The target is a bacterial response regulator.

Target sequence: MPQTASKNARAVQRQTARPRIVSVEDDEDVQEVLRTWLSRDYDLVVLPHGEDLIDEVQLLQPDLVMLDIGLPGPDGLLLCQRLRRLSRLATVPILIFSGRQDDEAFLSSVQAGASSFLLKPVTKEELLGRLSELLER

Starting antibody Fv, each chain numbered sequentially: VH: QVQLVQSGGGVVQPGRSLKLSCLASGYTITARVMNWVKQRPGRGLEWIGRISVNLGIIHYNQDFKDRFTISRDKSKNTLYLQMNSLRPEDTAVYYCARDYKGYLADWGQGTLVTVSS VL: DIQMTQSPSTLSASVGDRVTITCKASENVYKQLSWYQQKPGKAPKLLIYGASKLQTGVPSRFSGSGSGTDFTLTISSLQPDDFATYYCGQQKGISSTFGQGTKVEVK

The two are predicted to dock like this:
């Protein structure tokens, strides 16, 4: 009985506010697509640089983080590891949203603490479906 | 450096139409999101809308979307604002502006439109 | 739409004064806020982006602070070139919106 009442209270609270998604994305075209697809259902914040996310994590308090790992080097994977070390974001869903997939990138994502991996390009329905799944955890 | 050169303004009677132009020069690859902004004499800035040049995605301020249309010609590197059924309150300077990472980083010189009988 | 309210509407100041302009958003815009300067007959010019980051070529006497709904533009020591109108703008919402402007004029 207590778990059911607590779950219902938390579910009601989330239904009255849009989940906050923070996307680290430097491609302006992708940013505009995300704003178009997600802004109705989500409180979307788009950051061009991963350092802005780390610096602003206390303000942002995201319910989900989207990271692009297609940047030079392993910056998205390193950022994922750093997010997991922050106590407030240790369990926040992290979606890697990338234009390239190979076995090394996927395995490294899992080891860095990513929750899911989605290859660009995607349909609106594919992205919304994945986000819904991740946020229902 | 990015330069936005505007043209197409003038004096027109109420009810008429006018098409404003904004030519982007000095860059080609980074001109991805372009905006139109209105400023009435002695008043503040009012956003009209923006267009993703590559994707053609357009967002409008609700107050303008029934009479104003944003478009572009990629081959001419030119942004347009089509203004229909003009009213005296449309008398203003109109700016085009380039969005860079979510901020209006570069602005055209402005085009005066005067709507009077 | 997210409404932006600036204070004050007009400010009289002397060269050397510390000038503070505030901007309040009707809802949380995080740090998705910018400040623009406009002189008569000229287009606006970006001064501050990301609430606090100085645009290239802008003098260091300009600074921005704040997050969420309350933001401040500060000019630490007003110069003759700084008499102008200042606007805040938010780019968090799908529609962009601006404050009504603050005119900084000679005392």
């Amino acid at each position: 009985m207590p778990q059911t009442a607590s779950k219902n209270a938390r579910a009601v609270q989330r239904q009255t506010a849009r989940p906050r998604i923070v996307s680290v994305e430097d491609d302006e075209d992708v940013q505009e697509v995300l704003r178009t697809w997600l802004s109705r259902d989500y409180d979307l914040v788009v950051l061009p640089h991963g350092e802005d996310l780390i610096d602003e994590v206390q303000l942002l308090q995201p319910d989900l983080v989207m990271l692009d790992i297609g940047l030079p080097g392993p910056d998205g994977l390193l950022l994922c590891q750093r997010l997991r070390r922050l106590s407030r974001l240790a369990t926040v869903p992290i979606l890697i949203f990338s234009g390239r997939q190979d076995d090394e990138a996927f395995l490294s994502s899992v080891q860095a603490g990513a929750s899911s991996f989605l290859l660009k390009p995607v349909t609106k329905e594919e992205l919304l479906g994945r986000l819904s799944e991740l946020l229902e955890r | 450096q990015v330069q936005l050169v505007q043209s197409g303004g003038g004096v027109v009677q109420p009810g008429r139409s006018l098409k404003l132009s904004c030519l982007a020069s000095g860059y080609t690859i980074t001109a991805r999101v372009m905006n139109w902004v209105k400023q009435r004499p002695g008043r503040g800035l009012e956003w009209i809308g923006r267009i993703s040049v590559n994707l053609g995605i357009i967002h409008y301020n609700q107050d303008f979307k029934d009479r104003f249309t944003i478009s572009r010609d990629k081959s001419k590197n030119t942004l347009y604002l089509q203004m229909n059924s003009l009213r005296p309150e449309d008398t203003a300077v109109y700016y085009c502006a380039r969005d860079y990472k979510g901020y209006l980083a570069d602005w055209g010189q402005g085009t005066l439109v005067t709507v009077s009988s | 739409d997210i409404q932006m309210t600036q204070s004050p509407s007009t400010l009289s100041a002397s060269v050397g004064d510390r000038v503070t302009i505030t901007c309040k958003a009707s809802e949380n815009v995080y740090k998705q806020l910018s400040w623009y300067q406009q002189k008569p007959g000229k287009a606006p010019k970006l001064l501050i982006y990301g609430a606090s980051k100085l645009q290239t070529g802008v003098p260091s006497r300009f600074s921005g602070s704040g997050s969420g709904t309350d933001f401040t533009l500060t000019i630490s020591s007003l110069q003759p070139d700084d008499f102008a109108t200042y606007y805040c703008g938010q780019q968090k919402g799908i529609s962009s919106t601006f404050g009504q402007g603050t005119k900084v004029e000679v005392k």

Nothing here is measured; every structure and every effect on binding is a prediction.

## Mutant 1: heavy-chain V53P

Heavy-chain Val53, in CDR-H2, has no stable contact with the target. Predicted binding for V53P shows a gain over the starting design.

Pro53 rests against target Glu28 and Asp29. Nearby, heavy-chain Ser52 now meets target Asp29 and Glu32, and heavy-chain Asn54 gains a backbone hydrogen bond to Asp29. Heavy-chain Arg32 loses its salt bridges to target Asp27 and Asp29, and heavy-chain His59 its packing against target Thr36. Proline's rigidity may hold the loop in a shape that fits this helix. The mutant becomes the incumbent, the best design so far and the base for further substitutions.

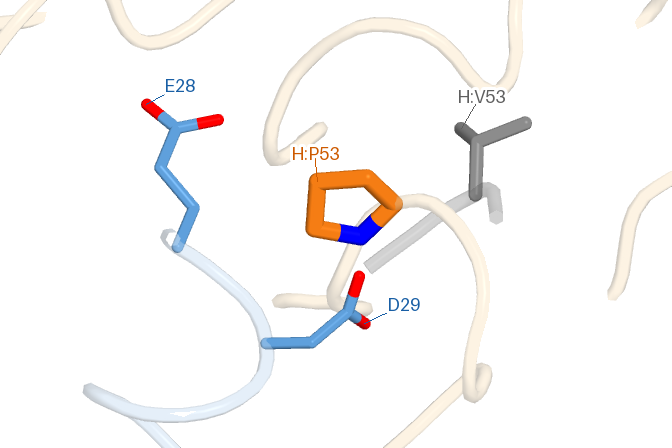
Heavy-chain V53P beside target Glu28 and Asp29, with the old binder laid onto the new pose, the old side chain gray, the new one orange and target residues blue. In every panel, a dashed line is a polar contact in that particular model; only those that persist from model to model count as bonds in the text.

## Mutant 2: light-chain K31R

Light-chain Lys31, in CDR-L1, lies against target Glu56 and forms a salt bridge with it. For K31R, the computed strength of binding grows.

Arg31 keeps the bridge and also touches target Leu59, while heavy-chain Lys101 gains contact with target Pro48 and His49. The charge is unchanged and contacts shift on both chains, so the cause is uncertain. K31R is carried forward.

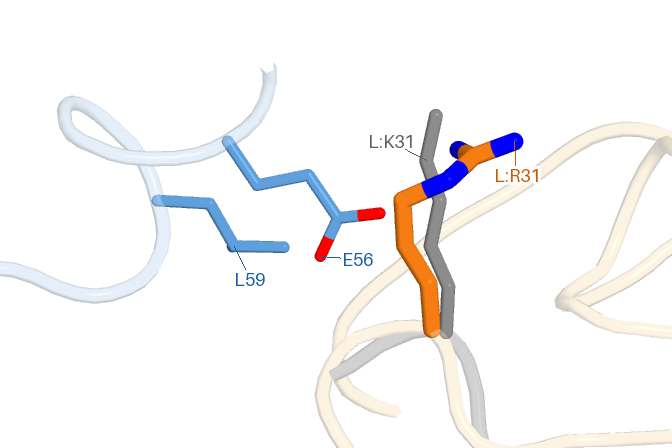
Light-chain K31R with target Glu56 and Leu59.

## Mutant 3: heavy-chain N54D/L55I/G56K

In CDR-H2, heavy-chain Asn54 and Leu55 make backbone hydrogen bonds to target Asp29. Asn54 adds a side-chain bond and Leu55 adds packing, while heavy-chain Gly56 only grazes Asp29. Once N54D/L55I/G56K is introduced, the antibody is predicted to become a much weaker binder.

The backbone bonds and packing survive, and Lys56 stays marginal. Asp54, however, replaces a hydrogen bond with a negative charge beside Asp29. Repulsion is a likely cause, though the substitutions are not tested apart here. The incumbent stays.

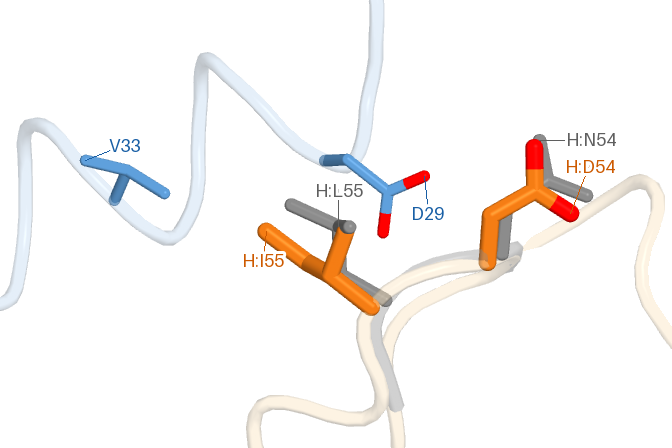
Heavy-chain N54D and L55I with target Asp29 and Val33.

## Mutant 4: heavy-chain R32K

In the incumbent, heavy-chain Arg32 of CDR-H1 only brushes target Glu28. For R32K, the model expects binding to hold.

Lys32 is just as peripheral and keeps the charge, so there is probably little to gain or lose. Arg32 is retained.

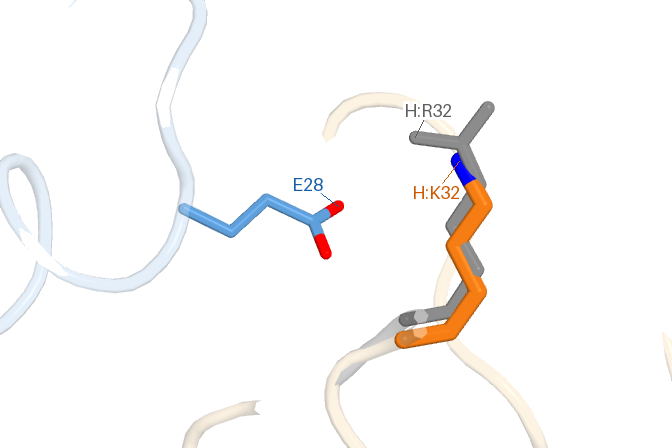
Heavy-chain R32K near target Glu28.

## Mutant 5: heavy-chain D99T/G102L, light-chain Q91N

In CDR-H3, heavy-chain Asp99 sits near the like-charged target Glu28, and heavy-chain Gly102 makes no lasting contact. Light-chain Gln91, in CDR-L3, scarcely reaches target Arg35. With these substitutions, predicted binding comes out stronger than for the incumbent.

Thr99 removes the negative charge near Glu28, Leu102 settles against target Pro48, and Asn91 remains marginal. Light-chain Lys92 gains a backbone hydrogen bond to Arg35. Both reduced repulsion and new hydrophobic contact could help, but neither is isolated. All three substitutions enter the incumbent.

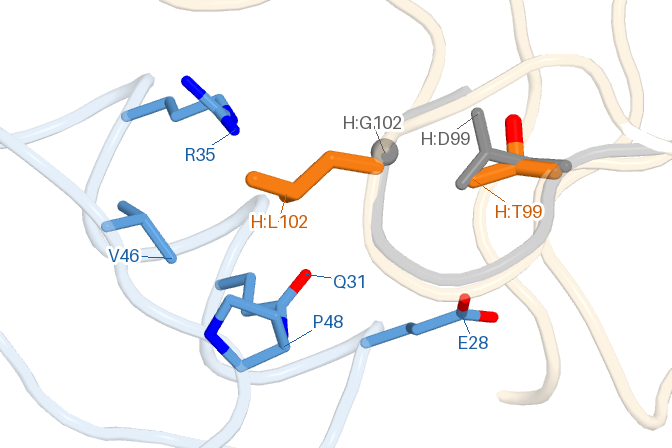
Heavy-chain D99T and G102L among target Glu28, Gln31, Arg35, Val46 and Pro48.

## Mutant 6: heavy-chain L55I

Heavy-chain Leu55 leans on target Asp29 and makes a backbone hydrogen bond to it. After L55I, the modelled antibody holds the target about as tightly as the incumbent does.

Ile55 keeps both interactions, as suits a side chain of similar size and character. This points to N54D or G56K as the source of the loss in mutant 3. Leu55 stays.

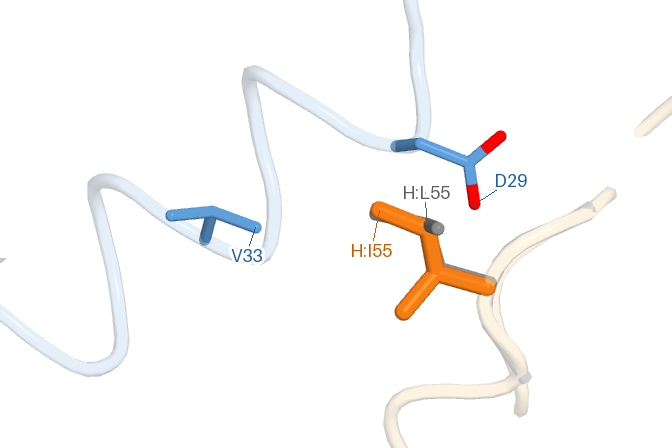
Heavy-chain L55I with target Asp29 and Val33.

## Mutant 7: light-chain G93H

Light-chain Gly93, in CDR-L3, has only glancing contact with target Arg35. When binding is computed for G93H, the result is parity with the incumbent.

His93 engages Arg35 no further, so the added ring apparently finds no partner. The substitution is not kept.

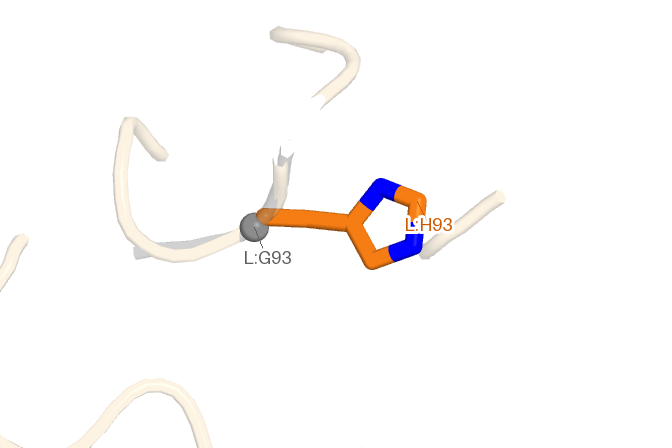
Light-chain G93H, with no target residue close enough to draw.

## Mutant 8: heavy-chain I57Y, light-chain Y30Q/R31V

Heavy-chain Ile57, in CDR-H2, contacts target Glu32 and Val33. Light-chain Tyr30, in CDR-L1, hydrogen-bonds to target Arg20 and Asp43 and nestles among them and Val45, Leu59 and Leu60. Light-chain Arg31 pairs with target Glu56 and touches Leu59. For this mutant, the predicted strength of binding shrinks sharply.

Tyr57 keeps only Val33, Gln30 keeps only Val45 and Leu60, and Val31 has no consistent contact. Light-chain Ser67 also loses Leu59. Tyrosine offers a ring for the hydrophobic patch and a hydroxyl for its charged rim, so losing Tyr30 is plausibly costly, though the other substitutions may contribute. None is kept.

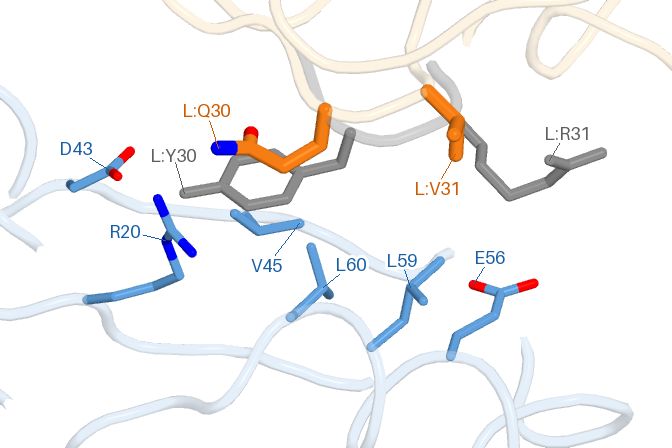
Light-chain Y30Q and R31V with target Arg20, Asp43, Val45, Glu56, Leu59 and Leu60.

## Mutant 9: heavy-chain N54S

Heavy-chain Asn54 makes both backbone and side-chain hydrogen bonds to target Asp29. Once N54S is introduced, the antibody is expected to bind neither more tightly nor more weakly.

Ser54 keeps only the backbone bond, suggesting that the other is dispensable. Mutant 3 therefore more likely suffers from an introduced charge than from that missing bond. The incumbent is unchanged.

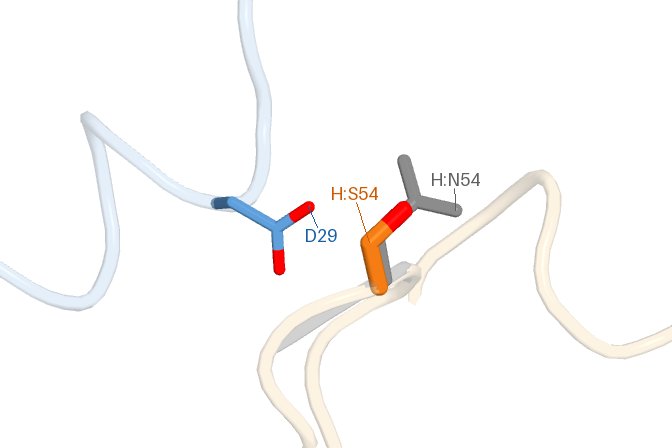
Heavy-chain N54S beside target Asp29.

## Mutant 10: light-chain R31A

Light-chain Arg31 lies along target Glu56 and Leu59, forming a salt bridge with the glutamate. For R31A, the model expects binding to stay level.

Ala31 hardly reaches either residue, so the bridge appears unnecessary, and these contacts do not explain the earlier gain from K31R. Suspicion in mutant 8 shifts toward Y30Q or I57Y. Arg31 remains.

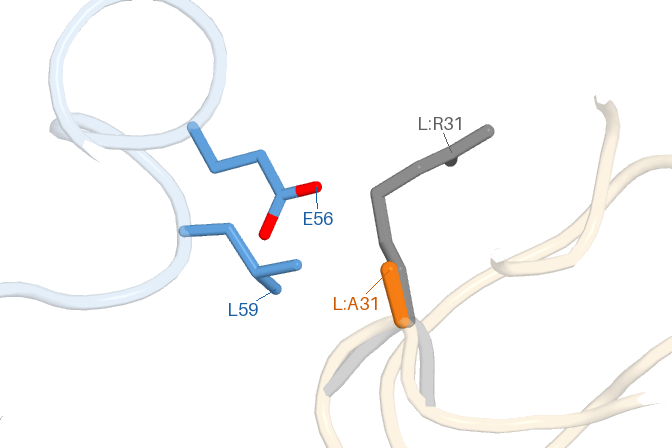
Light-chain R31A with target Glu56 and Leu59.

## Mutant 11: heavy-chain V33I/R50P/T99N

Heavy-chain Val33, in CDR-H1, meets target Glu28 through packing and a backbone hydrogen bond, while heavy-chain Thr99 just skims it. Heavy-chain Arg50, in CDR-H2, rests against target Glu32 in a salt bridge, near the like-charged target Arg35. With V33I/R50P/T99N, computed binding comes out far weaker than for the incumbent.

Ile33 keeps its contacts and adds Glu32, Asn99 remains marginal, and Pro50 all but loses Glu32. Heavy-chain His59 shifts its packing from Glu32 to target Thr36, and light-chain Arg31 loses packing against target Glu56. The missing salt bridge, or backbone strain from proline, may explain the drop, although R50P is not isolated. The mutant is set aside.

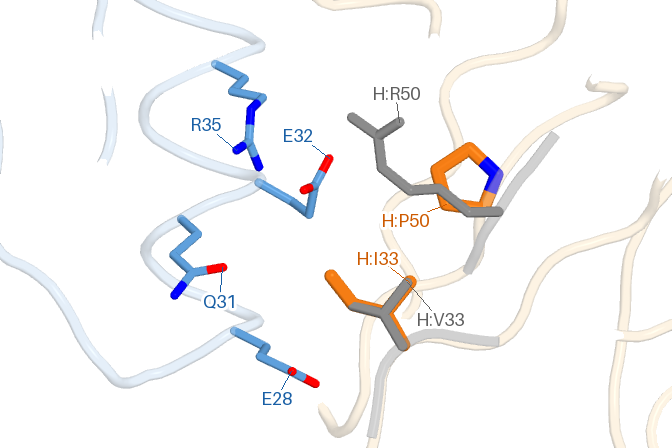
Heavy-chain V33I and R50P with target Glu28, Gln31, Glu32 and Arg35.

## Mutant 12: heavy-chain R50S/P53L/I57N

These heavy-chain CDR-H2 residues line one target helix: Arg50 at Glu32, Pro53 at Glu28 and Asp29, and Ile57 at Glu32 and Val33. After R50S/P53L/I57N, the antibody is predicted to hold the target far more loosely than the incumbent does.

None of the new residues maintains contact. Heavy-chain Ser52 loses its packing and heavy-chain Val33 its backbone bond. Heavy-chain Arg32 regains salt bridges to target Asp27 and Asp29, apparently without compensating. The loop's fit seems broadly disrupted, with no single substitution clearly responsible. The incumbent stands.

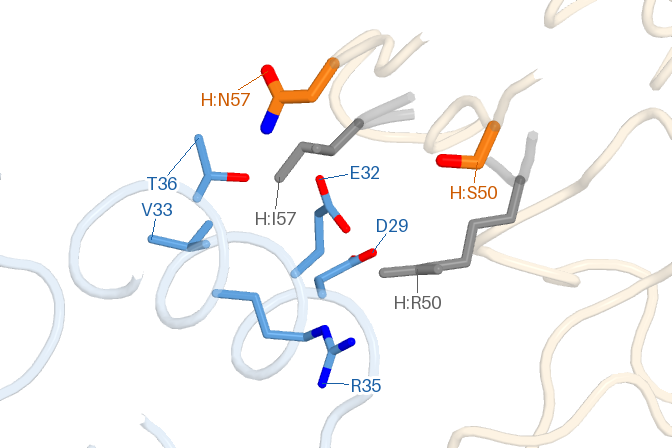
Heavy-chain R50S and I57N with target Asp29, Glu32, Val33, Arg35 and Thr36.

## Mutant 13: heavy-chain A31L/R50H/L102V

On the heavy chain, Ala31 of CDR-H1 grazes target Glu28, Arg50 pairs with target Glu32, and Leu102 covers target Pro48. The binding prediction for A31L/R50H/L102V is a loss relative to the incumbent.

Leu31 stays peripheral. His50 still touches Glu32 but offers a hydrogen bond in place of the salt bridge, and the shorter Val102 loses Pro48. Hydrogen bonds from the heavy-chain Asn54 side chain to target Asp29 and from light-chain Lys92 to target Arg35 also disappear. Weaker charge pairing and reduced hydrophobic contact may both matter. Nothing is carried forward.

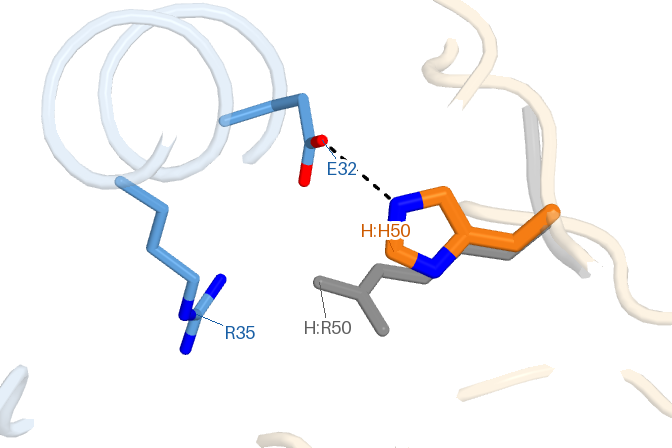
Heavy-chain R50H with target Glu32 and Arg35.

## Mutant 14: heavy-chain N54I, light-chain R31N/K92F

Heavy-chain Asn54 bonds to target Asp29, and light-chain Arg31 contacts target Glu56 and Leu59. Light-chain Lys92, in CDR-L3, forms a salt bridge with target Asp43 and hydrogen bonds with target Arg35 and the Leu44 backbone, despite lying near target Arg18. For this mutant, the expected strength of binding shrinks greatly.

The model cannot place the antibody reliably, so its contacts cannot explain the result. Positions 54 and 31 tolerate other substitutions, and phenylalanine cannot supply lysine's charge, making K92F a reasonable but unproven suspect. The incumbent stays.

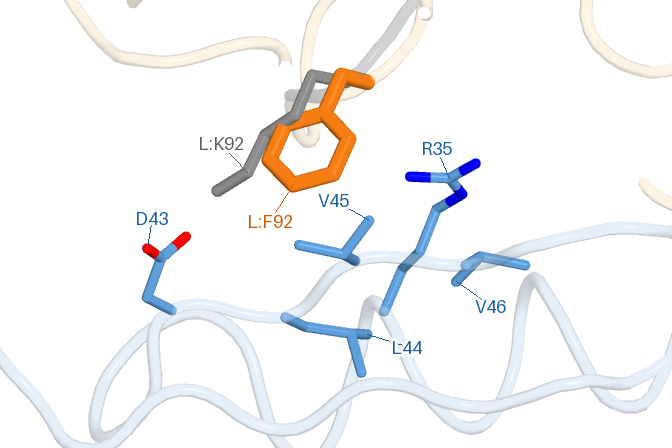
Light-chain K92F, laid onto the earlier design's pose, with target Arg35, Asp43, Leu44, Val45 and Val46.

## Mutant 15: light-chain R31T

Light-chain Arg31 ion-pairs with target Glu56 and reaches target Leu59. Once R31T is introduced, the antibody is predicted to be neither a tighter nor a weaker binder.

Thr31 touches Glu56 and hydrogen-bonds to it. As with alanine, a positive charge seems optional here. Arg31 is retained.

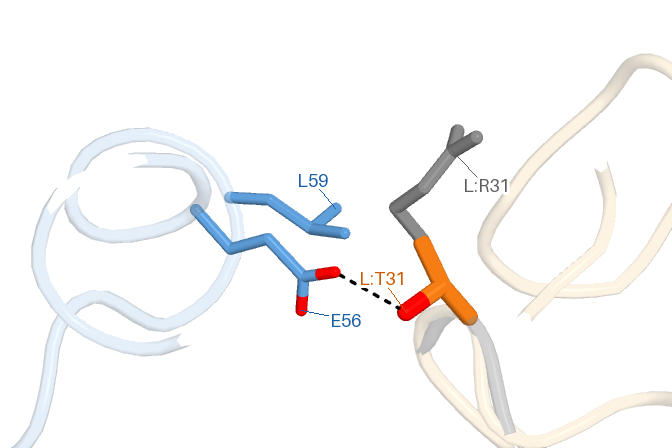
Light-chain R31T with target Glu56 and Leu59.

## What the predictions favor

The best design is mutant 5, which carries heavy-chain V53P/D99T/G102L and light-chain K31R/Q91N. It is predicted to bind far better than the starting design, and its interface is modelled with confidence.

Final sequence: VH: QVQLVQSGGGVVQPGRSLKLSCLASGYTITARVMNWVKQRPGRGLEWIGRISPNLGIIHYNQDFKDRFTISRDKSKNTLYLQMNSLRPEDTAVYYCARTYKLYLADWGQGTLVTVSS VL: DIQMTQSPSTLSASVGDRVTITCKASENVYRQLSWYQQKPGKAPKLLIYGASKLQTGVPSRFSGSGSGTDFTLTISSLQPDDFATYYCGQNKGISSTFGQGTKVEVK

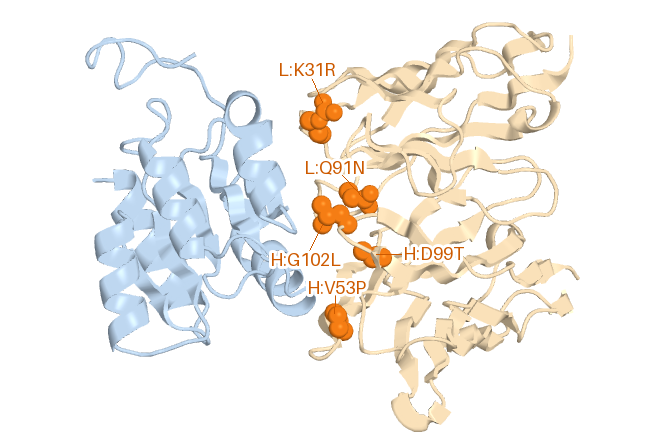
The final complex, with the target pale blue, the antibody pale orange and side chains that differ from the start as orange spheres.

At the target's acidic helix, around Glu28, Asp29 and Glu32, the predictions favor a closely fitted heavy-chain CDR-H2: rigid Pro53, positive Arg50, hydrophobic Ile57, and backbone hydrogen bonds from positions 54 and 55. In CDR-H3 they favor a neutral residue at 99 and a hydrophobic one at 102 long enough to reach target Pro48. On the light chain they favor aromatic, hydrogen-bonding Tyr30 on the target patch around Val45, and positive Lys92 at target Asp43. Among these preferences, only Pro53 is isolated by a single substitution; the rest are inferred from combined changes and contacts.

Predicted binding tolerates Lys32, Ser54 or Ile55 on the heavy chain, and Ala31, Thr31 or His93 on the light chain. The predictions argue against placing acidic side chains beside the acidic helix, and against combinations that remove heavy-chain Arg50, light-chain Tyr30 or light-chain Lys92.